The target is an AraC family transcriptional regulator from Bacillota. The binding site is mostly helical and takes in an acidic stretch near the N-terminus, a central cluster of tyrosines, and a polar patch beside a tryptophan.

Target sequence: MSFYHILEYIDSHSSEPLEVQELARLCHMSYSHFAKLFRENYGRSCKEYIKYIRLNKAQDLLVNSDLDIDYIAQETGFYDSSHFIRQYKSWRGITPKQERKFIVS

The starting design is an 89-residue minibinder: MKIKLSEEDWRALRIFLLALIVFIDPSDELYRKARRLKKKVFSSSDREISEEDLEKAIELMKEAKRKGLKYDFEELRKRLEEKLEEARR

Folding the sequences together gives this model.
């Protein structure tokens, strides 16, 4: 796989386990070379990129559906709801529950 | 009027939007603009974009550069500007 297609791959597989070492292998690169090139091109670590893509998709589901918070966490590739809620709040400044309540209100 | 982009340019546009949405603070107005355009682009199956949305993409690229996104999209921006001018002639 071409290195320049890796963002689309991550976007398409964000709900699945994604290991940076495996992504590097898909691009036929060592882990260290992949990590360096990724940060140089996209300004963030690959691990951070995966996290923010998942959070972005979770926000879409929060805003556009009535799906349970636990279900959204699972569907967007988070380990569990507690971890999802902490990372979402760190990113957005409010919890997923607060996000949904604010928009509806 | 819809403008059809090459497969290469369409993919580059999708990658730009993914990079921008992760880069921009979600409280920033630019984030909302980028997210709206991403939804339109990612839902399209024919690589067609309206003149209005193509203008929005170009403006997002200019704003992203001002905000310091390091991903290089200048050649894409130039090609999109050429496509927009062609469509308007």
């Amino acid at each position: 796989m071409s290195f320049y297609h890796i963002l689309e791959y991550i976007d398409s597989h964000s709900s699945e386990p994604l290991e940076v070492q495996e992504l590097a292998r898909l691009c036929h690169m060592s882990y260290s070379h992949f990590a360096k090139l990724f940060r140089e091109n996209y300004g963030r670590s690959c691990k951070e990129y995966i996290k923010y893509i998942r959070l972005n998709k979770a926000q879409d589901l929060l805003v556009n559906s009535d799906l349970d918070i636990d279900y959204i966490a699972q569907e967007t590739g988070f380990y569990d709801s507690s971890h999802f809620i902490r990372q979402y709040k760190s990113w957005r400044g409010i919890t997923p529950k607060q996000e949904r309540k604010f928009i509806v209100s | 009027m819809k403008i059809k982009l090459s497969e290469e340019d369409w993919r580059a546009l999708r990658i730009f939007l993914l990079a921008l949405i992760v880069f921009i603070d979600p409280s920033d107005e630019l984030y909302r603009k980028a997210r709206r355009l991403k939804k339109k682009v990612f839902s399209s199956s024919d690589r067609e974009i309206s003149e209005e949305d193509l203008e929005k993409a170009i403006e997002l690229m200019k704003e992203a550069k001002r905000k310091g996104l390091k991903y290089d999209f200048e050649e894409l921006r130039k090609r999109l500007e050429e496509k927009l001018e062609e469509a308007r002639r």

The binder's first helix runs from target H5 and E8 to Y49, Y52 and I53. Its second helix meets target N56, Q59 and D60, and a later loop reaches target N41 and Y42. Each round mutates the binder, starting from the best design so far, and only improvements are carried forward. All structures and outcomes here are computed predictions, untested by experiment.

## Round 1: V22M/R35K

V22, in helix 1, nestles among target R44, Y49, Y52 and I53, while R35, in helix 2, hydrogen-bonds to target Q59 and forms a salt bridge with D60. Predicted binding is essentially unchanged, and neither mutation is kept. M22 occupies the same patch and reaches target N56. K35 trades Q59 for N56 but keeps the salt bridge, so the pair seems to preserve the chemistry that matters.

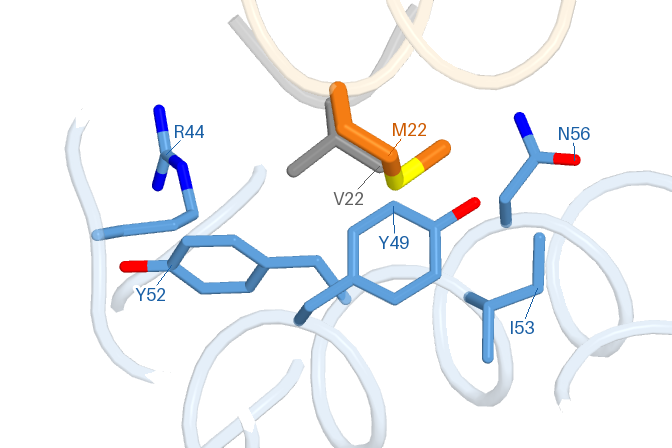
V22M beside target R44, Y49, Y52, I53 and N56, with the old side chain gray, the new one orange and target residues blue. Throughout, dashed lines are the polar contacts of just the one model drawn; some don't hold up in repeat predictions, and the text doesn't count them.

## Round 2: R11Y/I15F

Two helix 1 residues become aromatic. R11 lies against target H5 and pairs with E8, which I15 also touches. The calculation strongly disfavors the change and cannot place the binder reliably. Losing the charge or crowding in two rings could each be responsible.

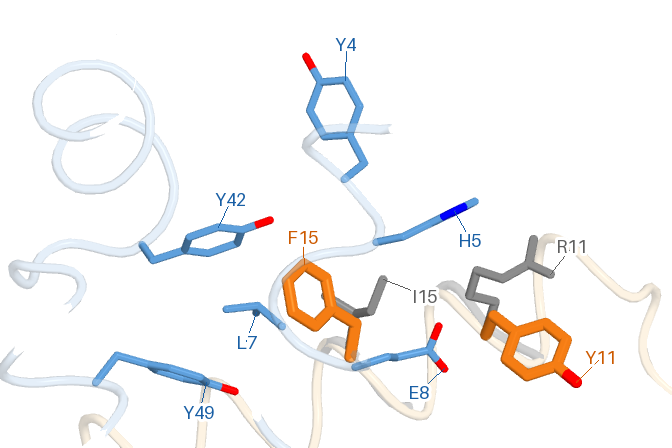
R11Y/I15F laid onto the earlier design's pose, near target H5, L7, E8 and Y42.

## Round 3: R11H

Histidine replaces the arginine that contacts target H5 and E8. The mutation is expected to leave affinity about the same, so R11 stays. H11 touches both partners and exchanges the salt bridge for a hydrogen bond to E8, apparently an adequate substitute in this design.

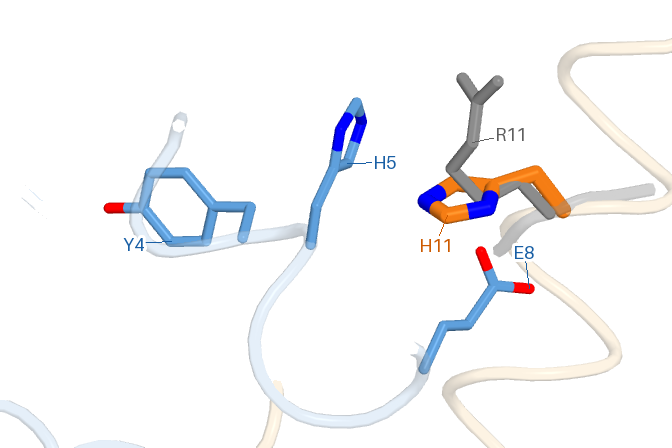
R11H with target Y4, H5 and E8.

## Round 4: Y31W

Y31, in helix 2, hydrogen-bonds to target N56. Tryptophan here is expected to enhance affinity, and Y31W is carried forward. W31 still bonds to N56 and now also rests against target Q59, W91 and R92. The larger ring probably helps by covering more surface while retaining a hydrogen-bond donor. Elsewhere, binder I15 reaches target H5, and the backbone of binder L18 bonds to target Y49.

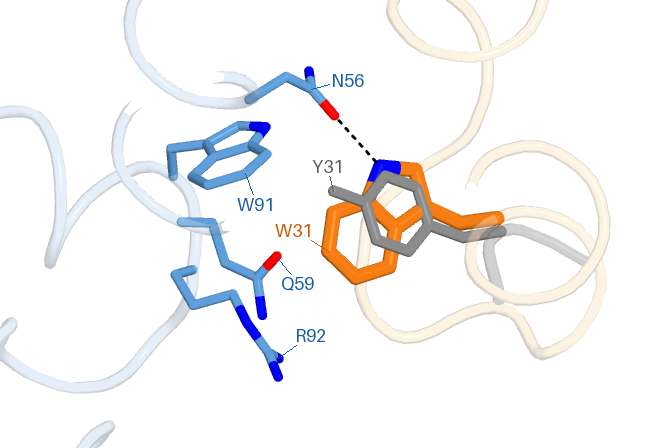
Y31W among target N56, Q59, W91 and R92.

## Round 5: I21T/K70E

I21, in helix 1, leans on target N56, while the loop residue K70 only grazes target E40 and N41. Predicted binding is sharply reduced, with no dependable bound arrangement. Threonine offers less nonpolar surface, and glutamate may be repelled by E40, but the two effects cannot be separated.

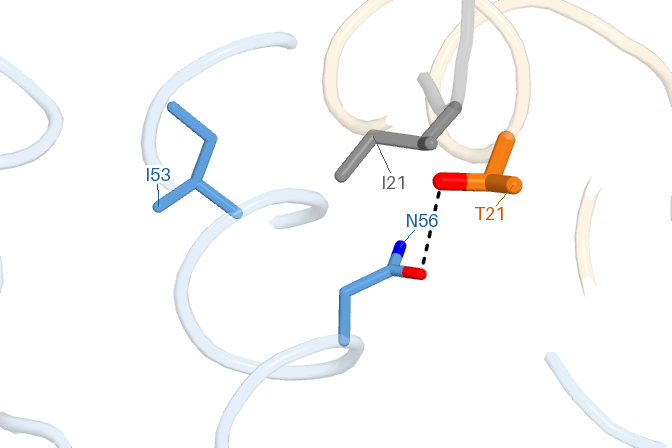
I21T next to target I53 and N56.

## Round 6: L18G

L18, in helix 1, sits against target L7, E8 and D11, with its backbone bonded to Y49. Glycine is expected to reduce affinity greatly, and the binder's position becomes uncertain. Removing the side chain probably leaves a gap in the interface, and glycine's flexibility may also loosen the helix.

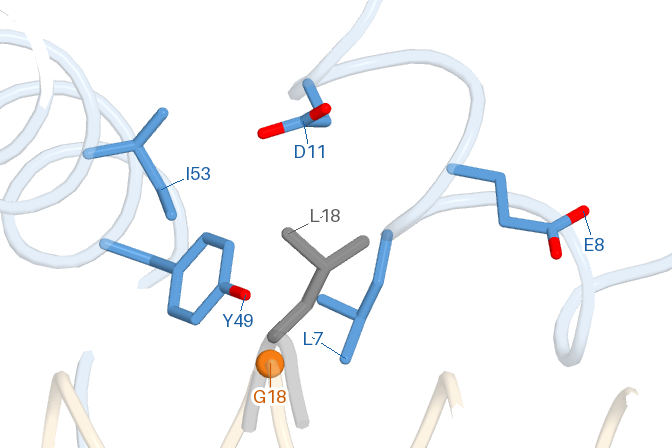
L18G with target L7, E8, D11, Y49 and I53.

## Round 7: L18R

The same leucine, next to target L7 and the acidic E8 and D11, now becomes arginine. The calculation strongly disfavors it. R18 does form salt bridges, with target D11 and D60, but the binder shifts, R18 lands near the positive target K57, and binder R14 loses its pairing with target E8. New charge pairs seem a poor exchange for leucine's fit.

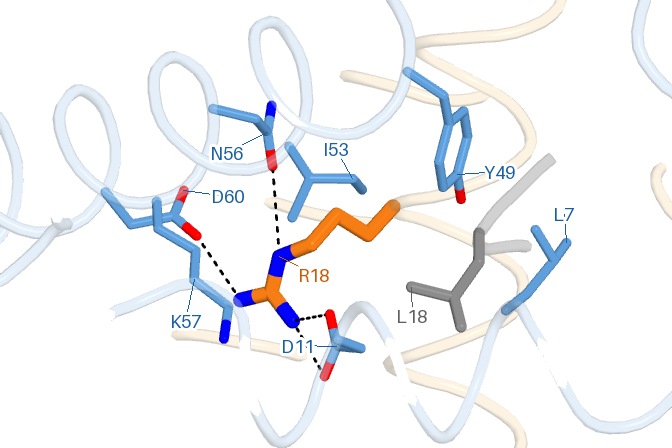
L18R with target L7, D11, I53, N56, K57 and D60.

## Round 8: R14E

This mutation reverses the charge of R14, a helix 1 residue salt-bridged to target E8. Predicted binding is greatly reduced, and no trustworthy complex emerges. The likely cause is repulsion between the two glutamates.

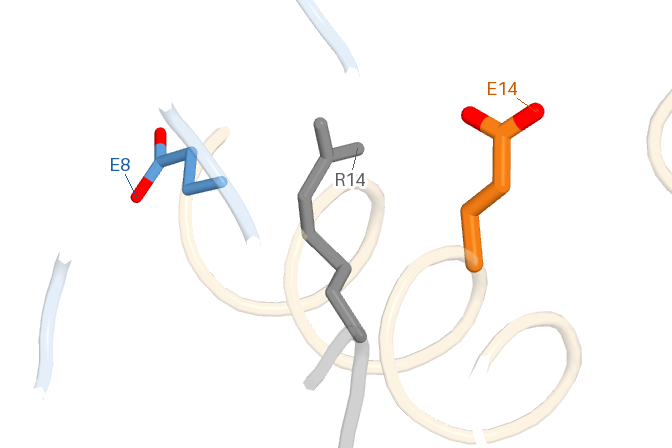
R14E opposite target E8.

## Round 9: R11Y/W31D

R11 contacts target H5 and E8, while W31 spans target N56, Q59, W91 and R92. The pair is heavily disfavored by the calculation, leaving the binding mode unresolved. Tyrosine removes a charge pair and aspartate removes a broad ring. Both designs with R11Y have fared badly, though neither isolates it.

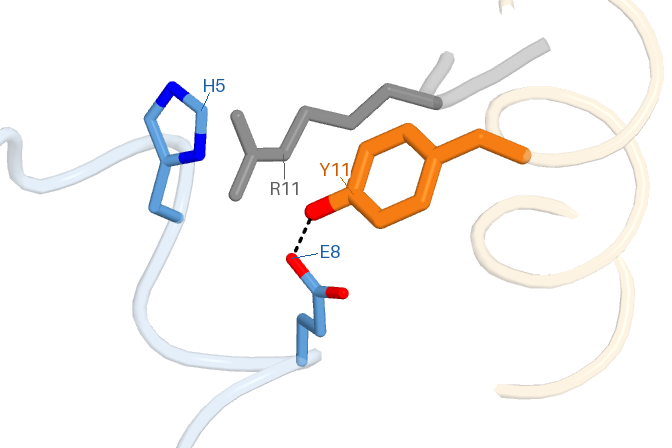
R11Y beside target H5 and E8.

## Round 10: I21L/Y71F

I21 touches target N56. In the loop, Y71 rests on target Y42 and shares a backbone-to-backbone hydrogen bond with N41. Though conservative, these mutations are expected to reduce affinity substantially. L21 hardly reaches N56, F71 keeps Y42 but loses the backbone bond, and binder L18 slips off target L7 and E8. Small changes in shape may be unseating helix 1.

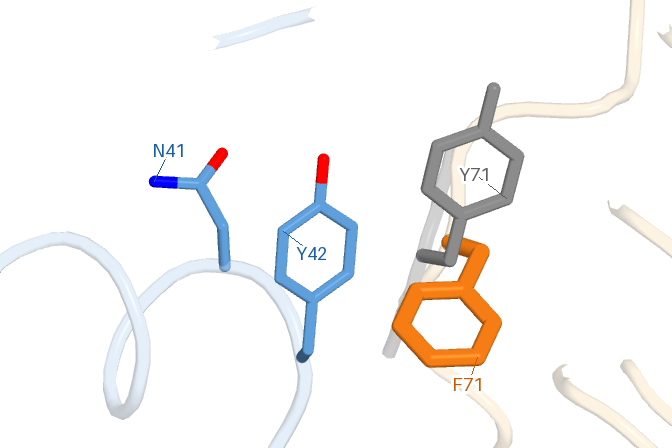
Y71F with target N41 and Y42.

## Round 11: A19T/F42M

A19, in helix 1, touches target Y42 and bonds to Y49 through its backbone. Binder F42, in helix 2, just brushes target D11. Predicted binding is reduced. T19 keeps the Y42 contact but loses the hydrogen bond, and M42 makes no lasting contact. Branched threonine may fit poorly here, although the loss of phenylalanine could also contribute.

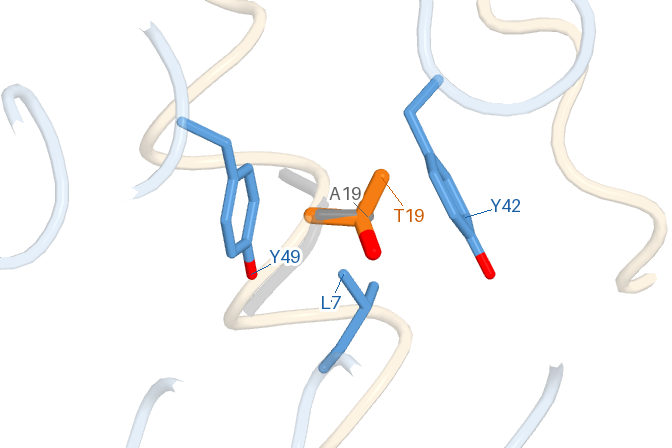
A19T near target L7, Y42 and Y49.

## Round 12: R36K/Y71A

R36, in helix 2, has no consistent partner on the target, while Y71 contacts target Y42 and the N41 backbone. The calculation favors this pair, and both mutations join Y31W in the best design so far. A71 keeps the backbone bond and fits against both N41 and Y42, suggesting the loop needs no ring there. K36 stays out of the interface. Binder I21 gains target I53, while binder K39 loses a salt bridge to target D60. Either mutation could account for the improvement.

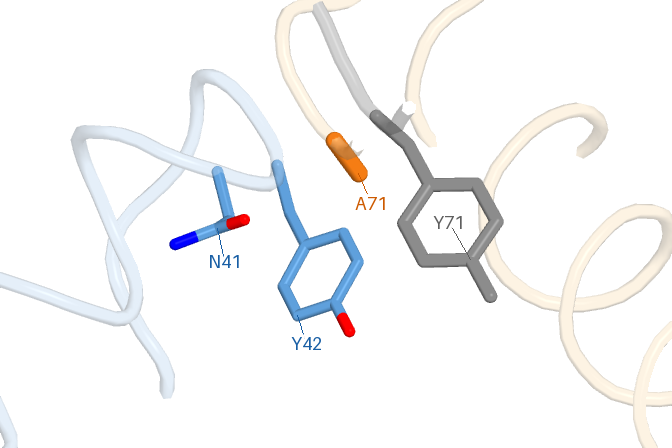
Y71A against target N41 and Y42.

## Round 13: L18Q/A71E

L18 covers target L7, E8 and D11, and A71 holds the loop against target N41 and Y42. With polar residues at both, predicted binding is much reduced. Q18 touches only target I53, and E71 loses hold of the target. Two contact points give way together, and the result is consistent with position 18 preferring a nonpolar side chain.

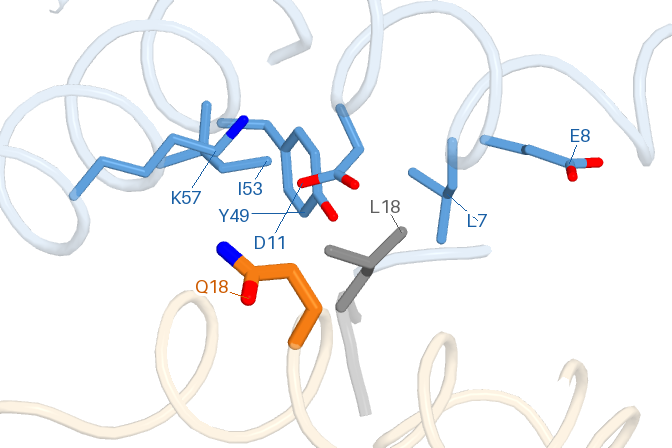
L18Q with target L7, E8, D11, Y49, I53 and K57.

## Round 14: R11H

Histidine again replaces the arginine at target H5 and E8, now in a design carrying Y31W/R36K/Y71A. This time it is expected to reduce affinity. H11 makes the same contacts as in round 3, so they do not explain the difference. A swap that is neutral in one background need not be neutral in another.

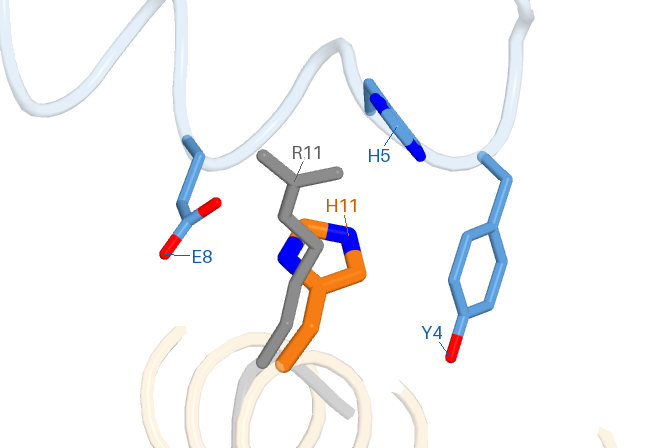
R11H beside target Y4, H5 and E8.

## Round 15: A19S/V22Y

A19 touches target Y42, while V22 fits against target Y49, Y52 and I53 and bonds to R44 through its backbone. The combination is strongly disfavored by the calculation. S19 keeps its contact, and Y22 adds target N56 and a hydrogen bond to D11 while losing the R44 bond. Binder I21 comes away from target I53 and N56, perhaps because the bulky ring displaces it, though serine may share the blame.

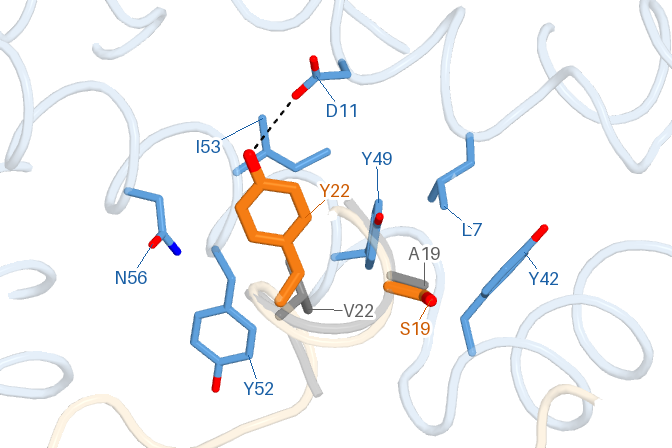
A19S/V22Y with target D11, Y42, Y49, Y52, I53 and N56.

## Round 16: L20A/K39R

L20, in helix 1, makes no regular contact with the target, and K39, in helix 2, only skims target D60 and N64. Predicted binding is greatly improved, and both mutations are kept. R39 forms a salt bridge with D60, and the backbone of binder I21 gains a hydrogen bond to target N56, although binder R14 lets go of target E8. Arginine's longer reach plausibly suits D60, while A20, still outside the interface, may let the helices settle differently. Their separate contributions are unknown.

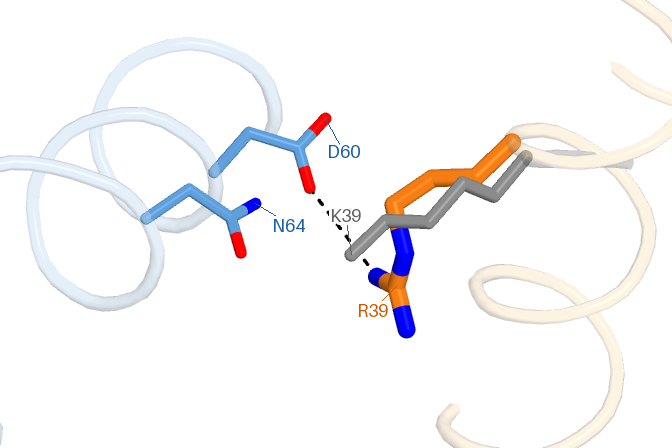
K39R near target D60 and N64.

## Round 17: R11S/I21V

Both side chains get shorter. R11 now hydrogen-bonds to target H5 as well as pairing with E8, and I21 lies across target I53 and N56. The calculation disfavors the change. S11 and V21 scarcely reach those partners, and the returning salt bridge from binder R14 to target E8 apparently does not compensate.

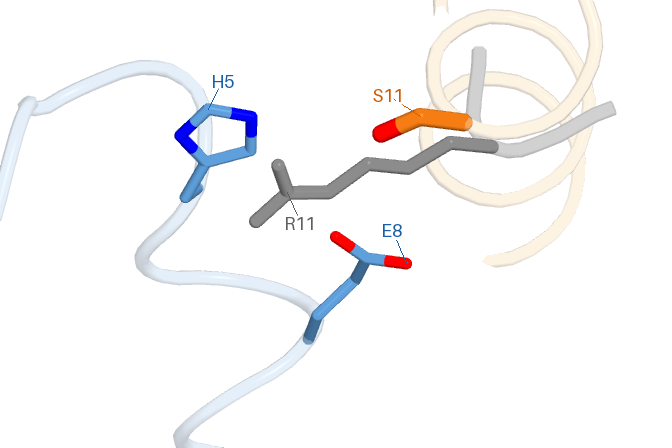
R11S with target H5 and E8.

## Round 18: V22I/R39I

V22 sits on target Y49, Y52 and I53, and R39 pairs with target D60. Isoleucine at both is expected to reduce affinity sharply. I22 keeps valine's contacts, but I39 cannot form the salt bridge, and binder I21 and W31 lose their hydrogen bonds to target N56. The missing charge is a likely cause, though extra bulk at position 22 could also disturb its neighbors.

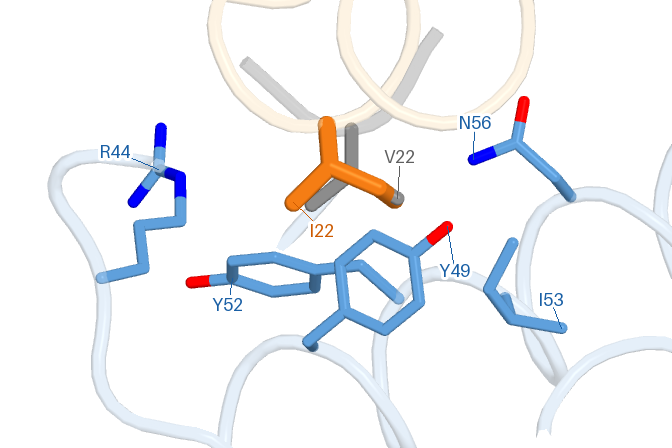
V22I among target R44, Y49, Y52, I53 and N56.

## Round 19: I21V/L76E

I21 contacts target I53 and N56, whereas L76, in helix 4, has no stable contact with the target. Predicted binding is greatly reduced. V21 retains only its backbone bond to N56, and binder A19 and V22 lose their links to target Y42 and R44, respectively. E76 stays clear of the target, so any harm it does is probably indirect, perhaps through the binder's own fold.

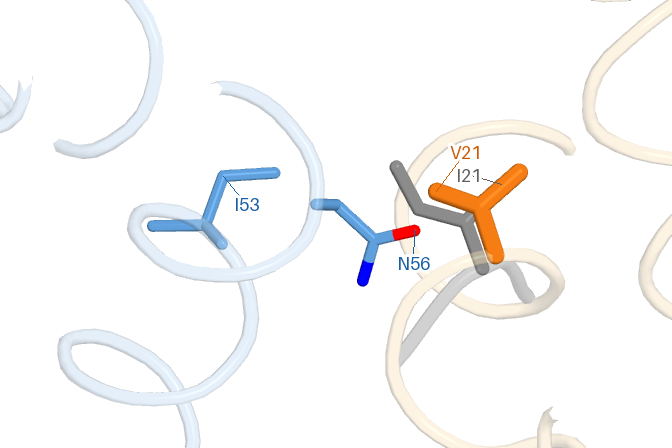
I21V beside target I53 and N56.

## The final design

The best design overall comes from round 16. It carries L20A/Y31W/R36K/K39R/Y71A, and its predicted binding is greatly improved over the start, with a confidently modelled interface.

Final sequence: MKIKLSEEDWRALRIFLLAAIVFIDPSDELWRKARKLKRKVFSSSDREISEEDLEKAIELMKEAKRKGLKADFEELRKRLEEKLEEARR

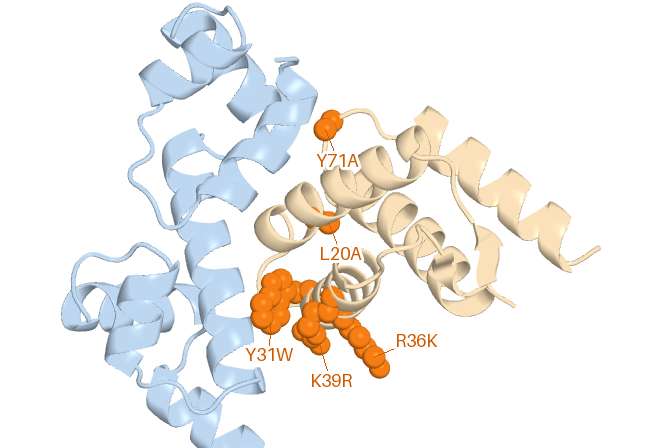
The final complex, with the target pale blue, the binder pale orange and the side chains that differ from the start as orange spheres.

## What this target wants

The predictions favor a closely fitting nonpolar face on binder helix 1: L18 against target L7, E8 and D11, a small A19 against Y42, I21 across I53 and N56, and V22 on Y49, Y52 and I53. Methionine appears tolerated at position 22. Every design replacing I21 or A19 does worse, though always with a second mutation present.

Around that face, positive binder side chains suit the target's acids, with R11 at target E8, and R35 and R39 at target D60. Tryptophan at binder position 31 is the one gain isolated by a single mutation, combining a hydrogen bond to target N56 with broad contact on Q59, W91 and R92. At binder position 71, alanine is enough to hold the loop on target Y42 and the N41 backbone.

The calculations argue against glycine or arginine at binder position 18 and against glutamate at 14, even though the R14 salt bridge itself appears dispensable. Paired mutations also suggest avoiding tyrosine at 11 or 22, glutamine at 18, acids at 31 or 71, and loss of the charge at 39. In these predictions, a new salt bridge or hydrogen bond does not pay when it comes at the cost of helix 1's fit.